Mutations in a minibinder against a cyanobacterial DUF1499 domain-containing protein

Target, a DUF1499 domain-containing protein from Cyanobacteriota: MASIFHFEGSVPTDLGVTDGKLKQCPPSPNCVVSQTEDETHYIKPLKYNSDRTSAYNNFLKILSVVPDTVIVEKTDDYIRTESRSKIMGFVDDAEFYFPEDEKVVQWRSASRLGESDLGVNRRRLEQIRLAFSDLTVNN

Starting minibinder: QLLRIAERSKKLKNPEQKDKFMKELKSYLEKNGSKVLEAMAIGNSALFAYYDKDNPDEPVVIEIKDGKIKLLN

Predicted structure:
């Protein structure tokens, strides 16, 4: 059975890439983004060495095995996922942007509700970074 | 005691204070044998889901708000 609580929140309508940038984080610590000067919300972007299409496809493979996570939106250069907690049903949205002019994945991860997530959004992205490194170091 | 920690929830004003409180509460629960599974601060509430050492098969879900502890499940 899925969560017996309904702390899902509403699907955000203002996510995505605008003028090459993901949305900034609100003041609350349950959000991280790579395109910010705010050290408290900053997370380093993920650098890759392959062409962009290969990096994108490797990212899809990794996201398909991230626990409790589904891909809900994708285009040629952008992916959004929803990650749902098992008990209370909190939903985190993660976004992954692949600009054409630099070999990095810009990313953002934020909880729909609340203010403090005890670092869950940051840890999820850092686990994805480690998985990407493992997948690509032998290729 | 959990009640003493809950009393501090009455004075939380900003996200940094709430985050510190959440970390302290997690630490207290884990020091007393619980395994914290999920946690979120929403508005004036701190929500925790954890396995208690005496009931490891069913998670306990509590809300801490205004110095009070409420069982949600």
């Amino acid at each position: 059975m899925a969560s017996i609580f309904h702390f899902e929140g509403s699907v955000p309508t203002d996510l995505g890439v605008t003028d090459g940038k993901l949305k900034q984080c609100p003041p609350s610590p349950n959000c991280v983004v790579s395109q910010t000067e705010d050290e408290t919300h900053y997370i380093k972007p993920l650098k890759y060495n392959s062409d962009r299409t290969s990096a994108y496809n490797n990212f899809l493979k990794i996201l398909s095995v991230v626990p409790d996570t589904v891909i809900v939106e994708k285009t040629d250069d952008y992916i959004r996922t929803e990650s749902r907690s098992k008990i209370m049903g909190f939903v985190d949205d993660a976004e992954f942007y692949f600009p054409e002019d630099e070999k990095v994945v810009q990313w953002r991860s934020a909880s729909r509700l609340g203010e403090s997530d005890l670092g869950v959004n940051r840890r999820r992205l850092e686990q994805i970074r480690l998985a990407f490194s493992d997948l690509t170091v032998n290729n | 005691q959990l009640l003493r920690i809950a009393e501090r929830s009455k004075k939380l004003k900003n996200p940094e204070q709430k985050d510190k409180f959440m970390k302290e509460l997690k630490s207290y629960l884990e020091k007393n044998g619980s395994k914290v599974l999920e946690a979120m601060a929403i508005g004036n509430s701190a929500l925790f889901a954890y396995y208690d050492k005496d009931n490891p098969d069913e998670p306990v879900v509590i809300e801490i708000k205004d110095g009070k502890i409420k069982l949600l499940n």

All structures here are models, and the effect of each mutation on binding is computed, not measured.

1. The first mutant changes E to D at position 38, in the binder's first strand. E38 hydrogen-bonds to target S85 and to the backbone of the target's K86, I87 and M88 loop, while lying against S85 and I87. Predicted affinity is lower, so the starting sequence remains the working design. D38 keeps those hydrogen bonds and adds contact with target M88 and F90, but binder D19, M40 and I42 lose contact with target S116, D117 and F90, respectively, as M40 picks up L113. Aspartate is one carbon shorter, and reaching the same loop may force a less favorable fit.

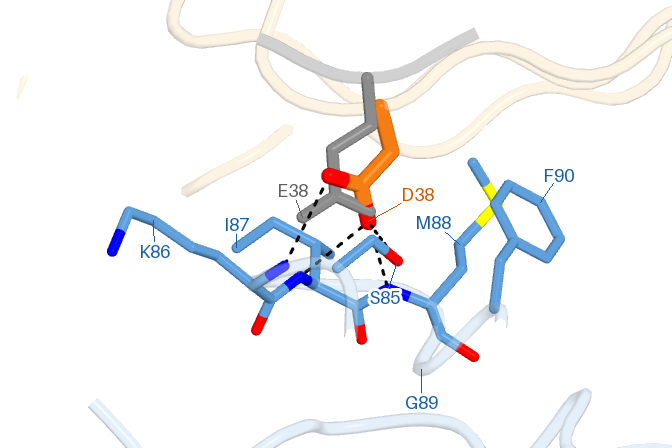
E to D at position 38 beside target S85 through F90, with the old side chain gray, the new one orange and target residues blue. Dashes in these pictures mark polar contacts in a single prediction; a bond that most other predictions lack is treated as absent in the text.

2. The next mutation is E to W at position 38, replacing the carboxylate that bonds to target S85 and the adjoining loop backbone. The result is a large predicted loss, and E38 stays. No reliable bound arrangement emerges, so the new contacts are unknown. Tryptophan is bulky and cannot accept hydrogen bonds as a carboxylate does, which probably leaves the loop's backbone NH groups without a partner.

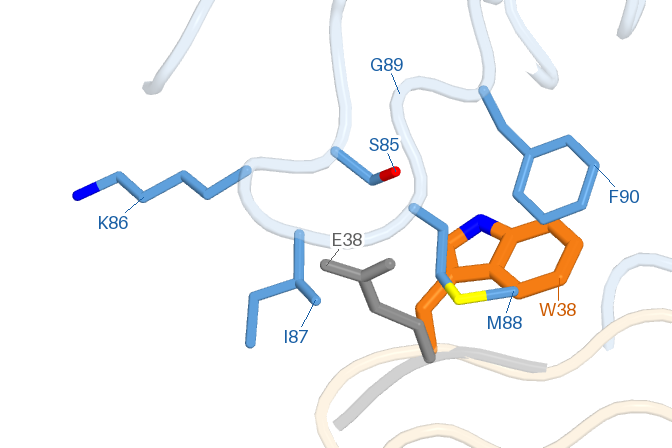
E to W at position 38, with target residues S85 through F90.

3. L to S at position 47 alters the binder's second strand, where leucine rests against target F7, M88 and F90. This mutant has lower predicted affinity and is set aside. S47 reaches only M88, and the contacts of binder M40 with target D117 and binder I42 with target F90 also lapse. A small polar side chain likely leaves this hydrophobic patch poorly covered.

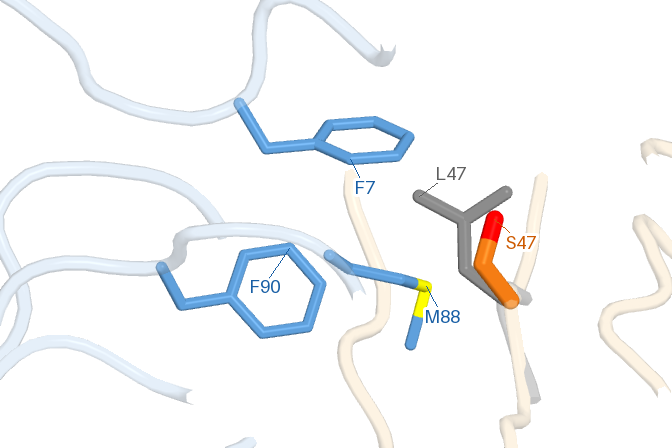
L to S at position 47, with target F7, M88 and F90.

4. Further along that strand, A to M at position 49 lengthens a side chain that touches target I87. A predicted loss follows, and alanine is retained. M49 still meets I87, but binder L37 no longer does. Binder M40 trades target D117 for L113, and binder I42 leaves target F90. The space beside I87 appears too tight for the longer chain to add useful contact.

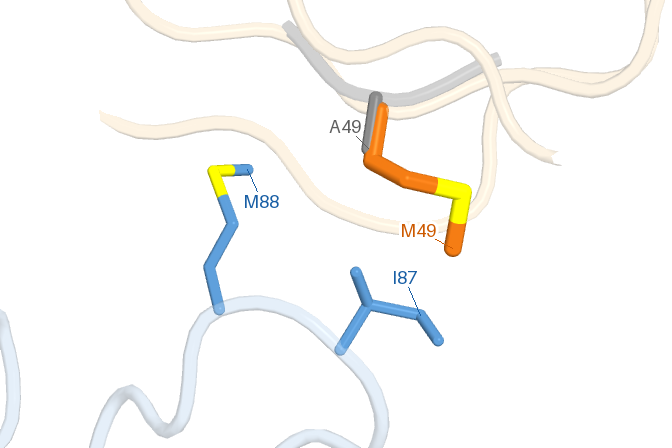
A to M at position 49, with target I87 and M88.

5. F to I at position 48 replaces a second-strand aromatic ring that lies against target L118. Predicted affinity is essentially unchanged, and the working design keeps F48. I48 only grazes target M88, which suggests that the ring's contact with L118 is dispensable. The M40 and I42 contacts with target D117 and F90 disappear here too, so their absence alone is unlikely to explain the earlier losses.

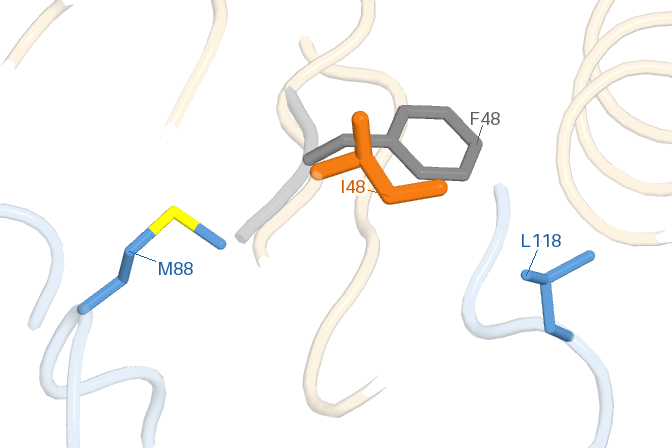
F to I at position 48, with target M88 and L118.

6. E to Y at position 38 returns to the residue that hydrogen-bonds with target S85 and the backbone of K86 through M88. Predicted affinity is much lower, and the mutation is dropped. As with tryptophan, the model cannot place the binder with confidence. A hydroxyl on a rigid ring is probably a poor substitute for a carboxylate. Together, the substitutions at this position suggest that the loop needs both the acidic group and the reach of glutamate.

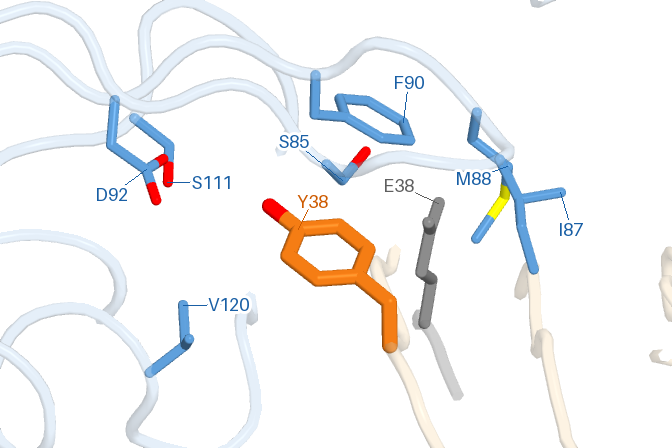
E to Y at position 38, with target S85, I87, M88, F90, D92, S111 and V120.

7. A to L at position 41 enlarges a first-strand residue that touches target S116 and forms backbone-to-backbone hydrogen bonds with E115 and S116. There is no appreciable predicted change, so A41 remains. L41 preserves all of these interactions, although binder D19 no longer rests against S116. Because the hydrogen bonds come from the main chain, side-chain identity may matter little here.

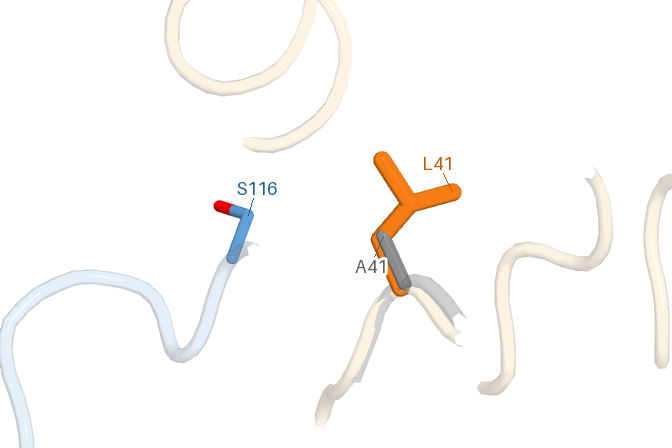
A to L at position 41, with target S116.

8. The neighboring mutation, M to Q at position 40, puts an amide in place of a methionine that contacts target F90, G114 and D117. Predicted affinity holds level, and the mutation is not carried forward. Q40 lies against target F90, L113 and G114, and it hydrogen-bonds to S111 and to the backbone of L113, E115 and S116. These bonds may only repay the cost of removing water from the amide and giving up methionine's hydrophobic surface. A richer hydrogen-bond network need not raise predicted affinity.

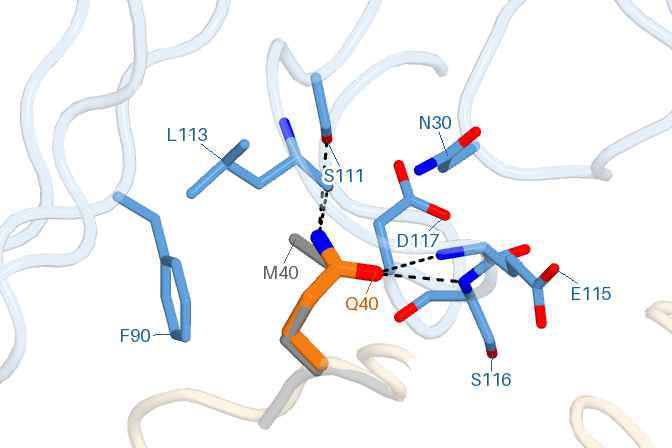
M to Q at position 40, with target N30, F90, S111, L113, E115, S116 and D117.

9. P to F at position 15 lies in the binder's second helix, where proline touches only target S28. The mutant shows a predicted gain and becomes the working design. F15 spreads across target P27, S28 and P29 and also reaches E115. Aromatic rings stack well against proline, so the gain plausibly comes from covering loop surface that the smaller residue left exposed. Removing proline could also affect the helix itself, and this mutant does not separate the two effects.

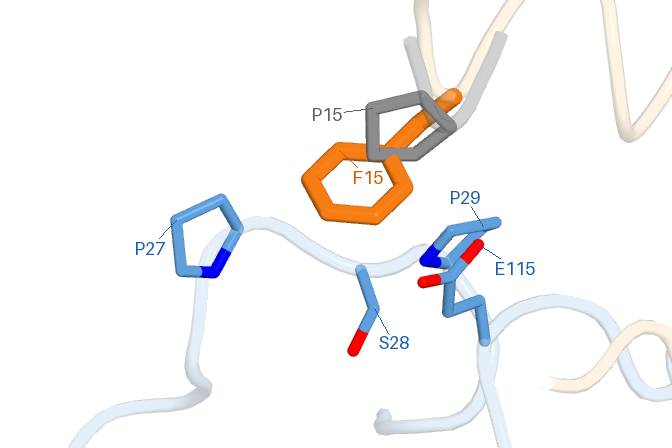
P to F at position 15, with target P27, S28, P29 and E115.

10. With F15 in place, D to N at position 19 removes a charge one helical turn away. D19 contacts target P29 and hydrogen-bonds to S116. The two designs are comparable in predicted affinity, and D19 is kept. N19 makes the same contact and the same hydrogen bond. The serine appears to accept either polar partner, with no need for a negative charge.

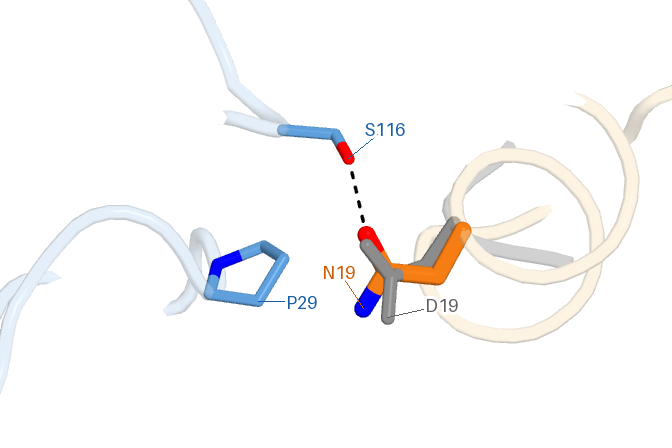
D to N at position 19, with target P29 and S116.

11. N to K at position 73 changes the binder's last residue, which has no persistent contact with the target. Neither a gain nor a loss is predicted, and the working design stands. K73 reaches target F5, while binder D19 loses its contact with target P29. A flexible terminal side chain at the rim of the interface probably contributes too little to matter.

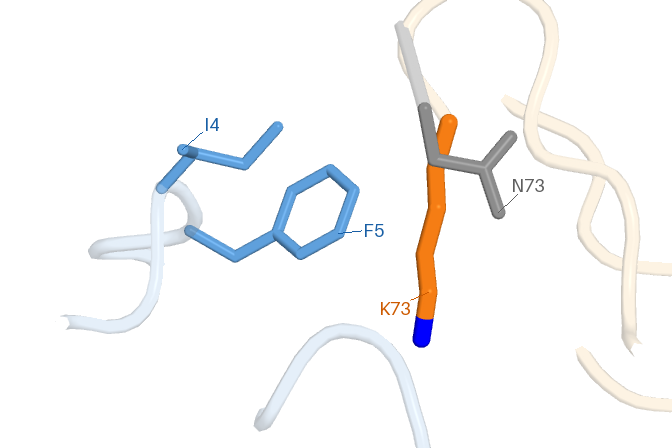
N to K at position 73, with target I4 and F5.

12. A to Q at position 41 introduces a polar side chain where alanine touches target S116 and pairs with the backbone of E115 and S116. Predicted affinity stays about the same, and alanine is again retained. Q41 reproduces the original interactions. Alanine, leucine and glutamine are all tolerated, supporting the inference that this position works mainly through its backbone.

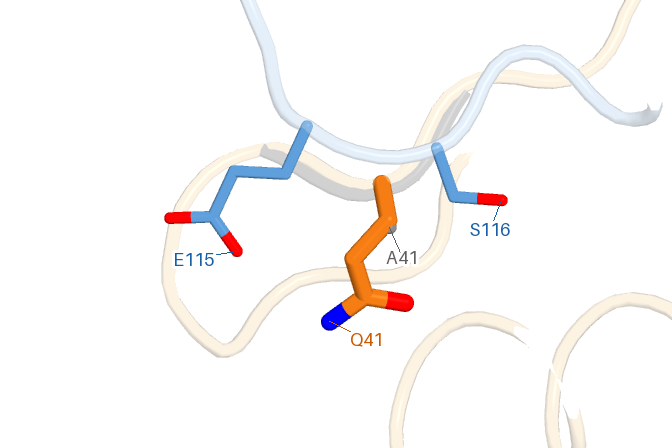
A to Q at position 41, with target E115 and S116.

13. L to A at position 72 trims a residue in the binder's terminal loop that rests on target F5. The mutation is neutral in the prediction and is not adopted. A72 still touches F5, so the outer part of the leucine seems to add little. This contrasts with position 47, where replacing leucine with a small polar residue lowers predicted affinity.

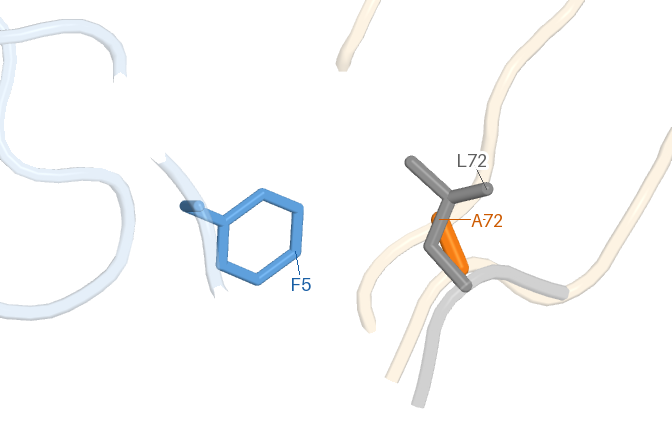
L to A at position 72, with target F5.

14. A to G at position 39 removes the first-strand methyl group that contacts target L118. Predicted affinity is higher, and G39 joins F15 in the working design. G39 only brushes target M88, S116, D117 and L118, and binder K23 loses its contact with L118. These contacts do not account for the gain. One possibility is that glycine relieves crowding or lets the strand settle more comfortably between binder E38 and A41, which both hydrogen-bond to the target.

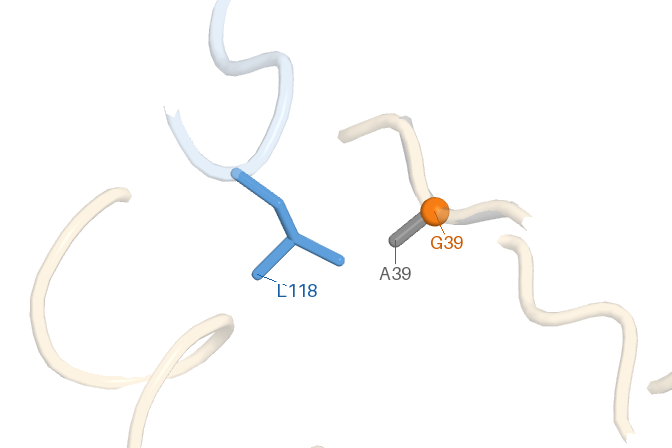
A to G at position 39, with target L118.

15. K to L at position 35 makes a first-strand residue hydrophobic at a site with no lasting target contact. The prediction shows no meaningful difference, so K35 stays. L35 also fails to engage the target. Added hydrophobic surface presumably offers nothing when there is no partner within reach.

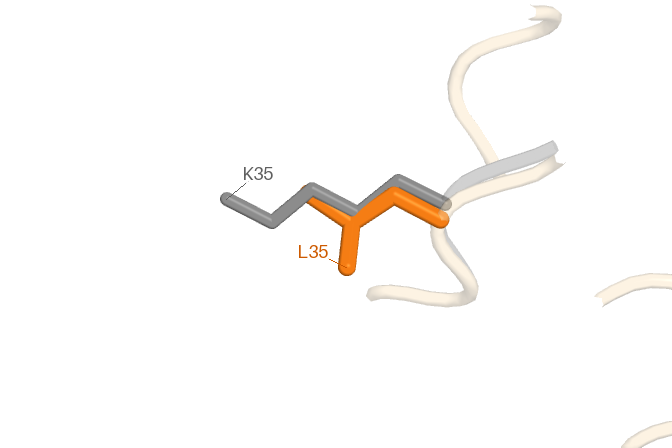
K to L at position 35, with no target residue near enough to be drawn.

16. A to L at position 49 places a branched side chain where alanine meets target I87. The predicted loss is large, and the working design keeps A49. L49 still touches I87, and binder I42 gains contact with target F7, but binder P59 loses I87 and binder V61 loses target M88. As with methionine, extra bulk seems to displace neighboring residues from the target loop. Leucine may fare worse because its branched chain is less able to bend out of the way.

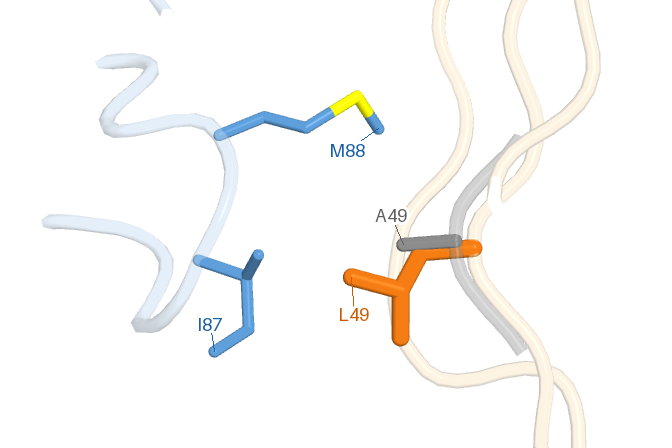
A to L at position 49, with target I87 and M88.

17. P to V at position 59 changes a binder loop residue that also lies against target I87. Predicted affinity is little altered, and P59 is retained. V59 keeps the I87 contact, and binder D19 comes back to rest against target S116. A compact nonpolar side chain appears sufficient here, with or without the proline ring.

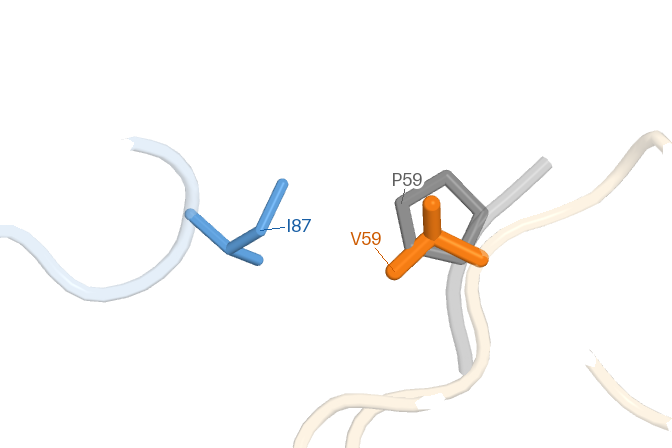
P to V at position 59, with target I87.

The best design overall carries P to F at position 15 and A to G at position 39. Its predicted affinity is higher than that of the starting design, and its interface is modelled with confidence.

Final minibinder: QLLRIAERSKKLKNFEQKDKFMKELKSYLEKNGSKVLEGMAIGNSALFAYYDKDNPDEPVVIEIKDGKIKLLN

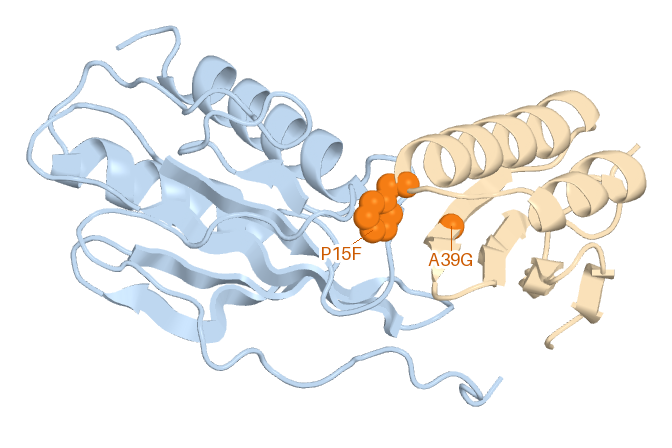
The final complex, with the target pale blue, the binder pale orange and the side chains that differ from the start shown as orange spheres.

The predictions favor a binder that anchors the target's S85 to M88 segment with glutamate at position 38 and pairs its own backbone at position 41 with target E115 and S116. They favor leucine at position 47 over the hydrophobic patch of target F7, M88 and F90, and phenylalanine at position 15 across target P27 to P29. Small residues are preferred at two sites: glycine at position 39, near target L118, and alanine at position 49, which shares target I87 with binder L37 and P59. Binder K18 forms a salt bridge with target E115, and binder M22 and K26 contact target L118, but these positions are untested.

Positions 19, 35, 40, 41, 48, 59, 72 and 73 tolerate the substitutions tried without a predicted gain. The changes to avoid are a shorter acid or an aromatic ring at position 38, a small polar residue at position 47, and added bulk at position 49.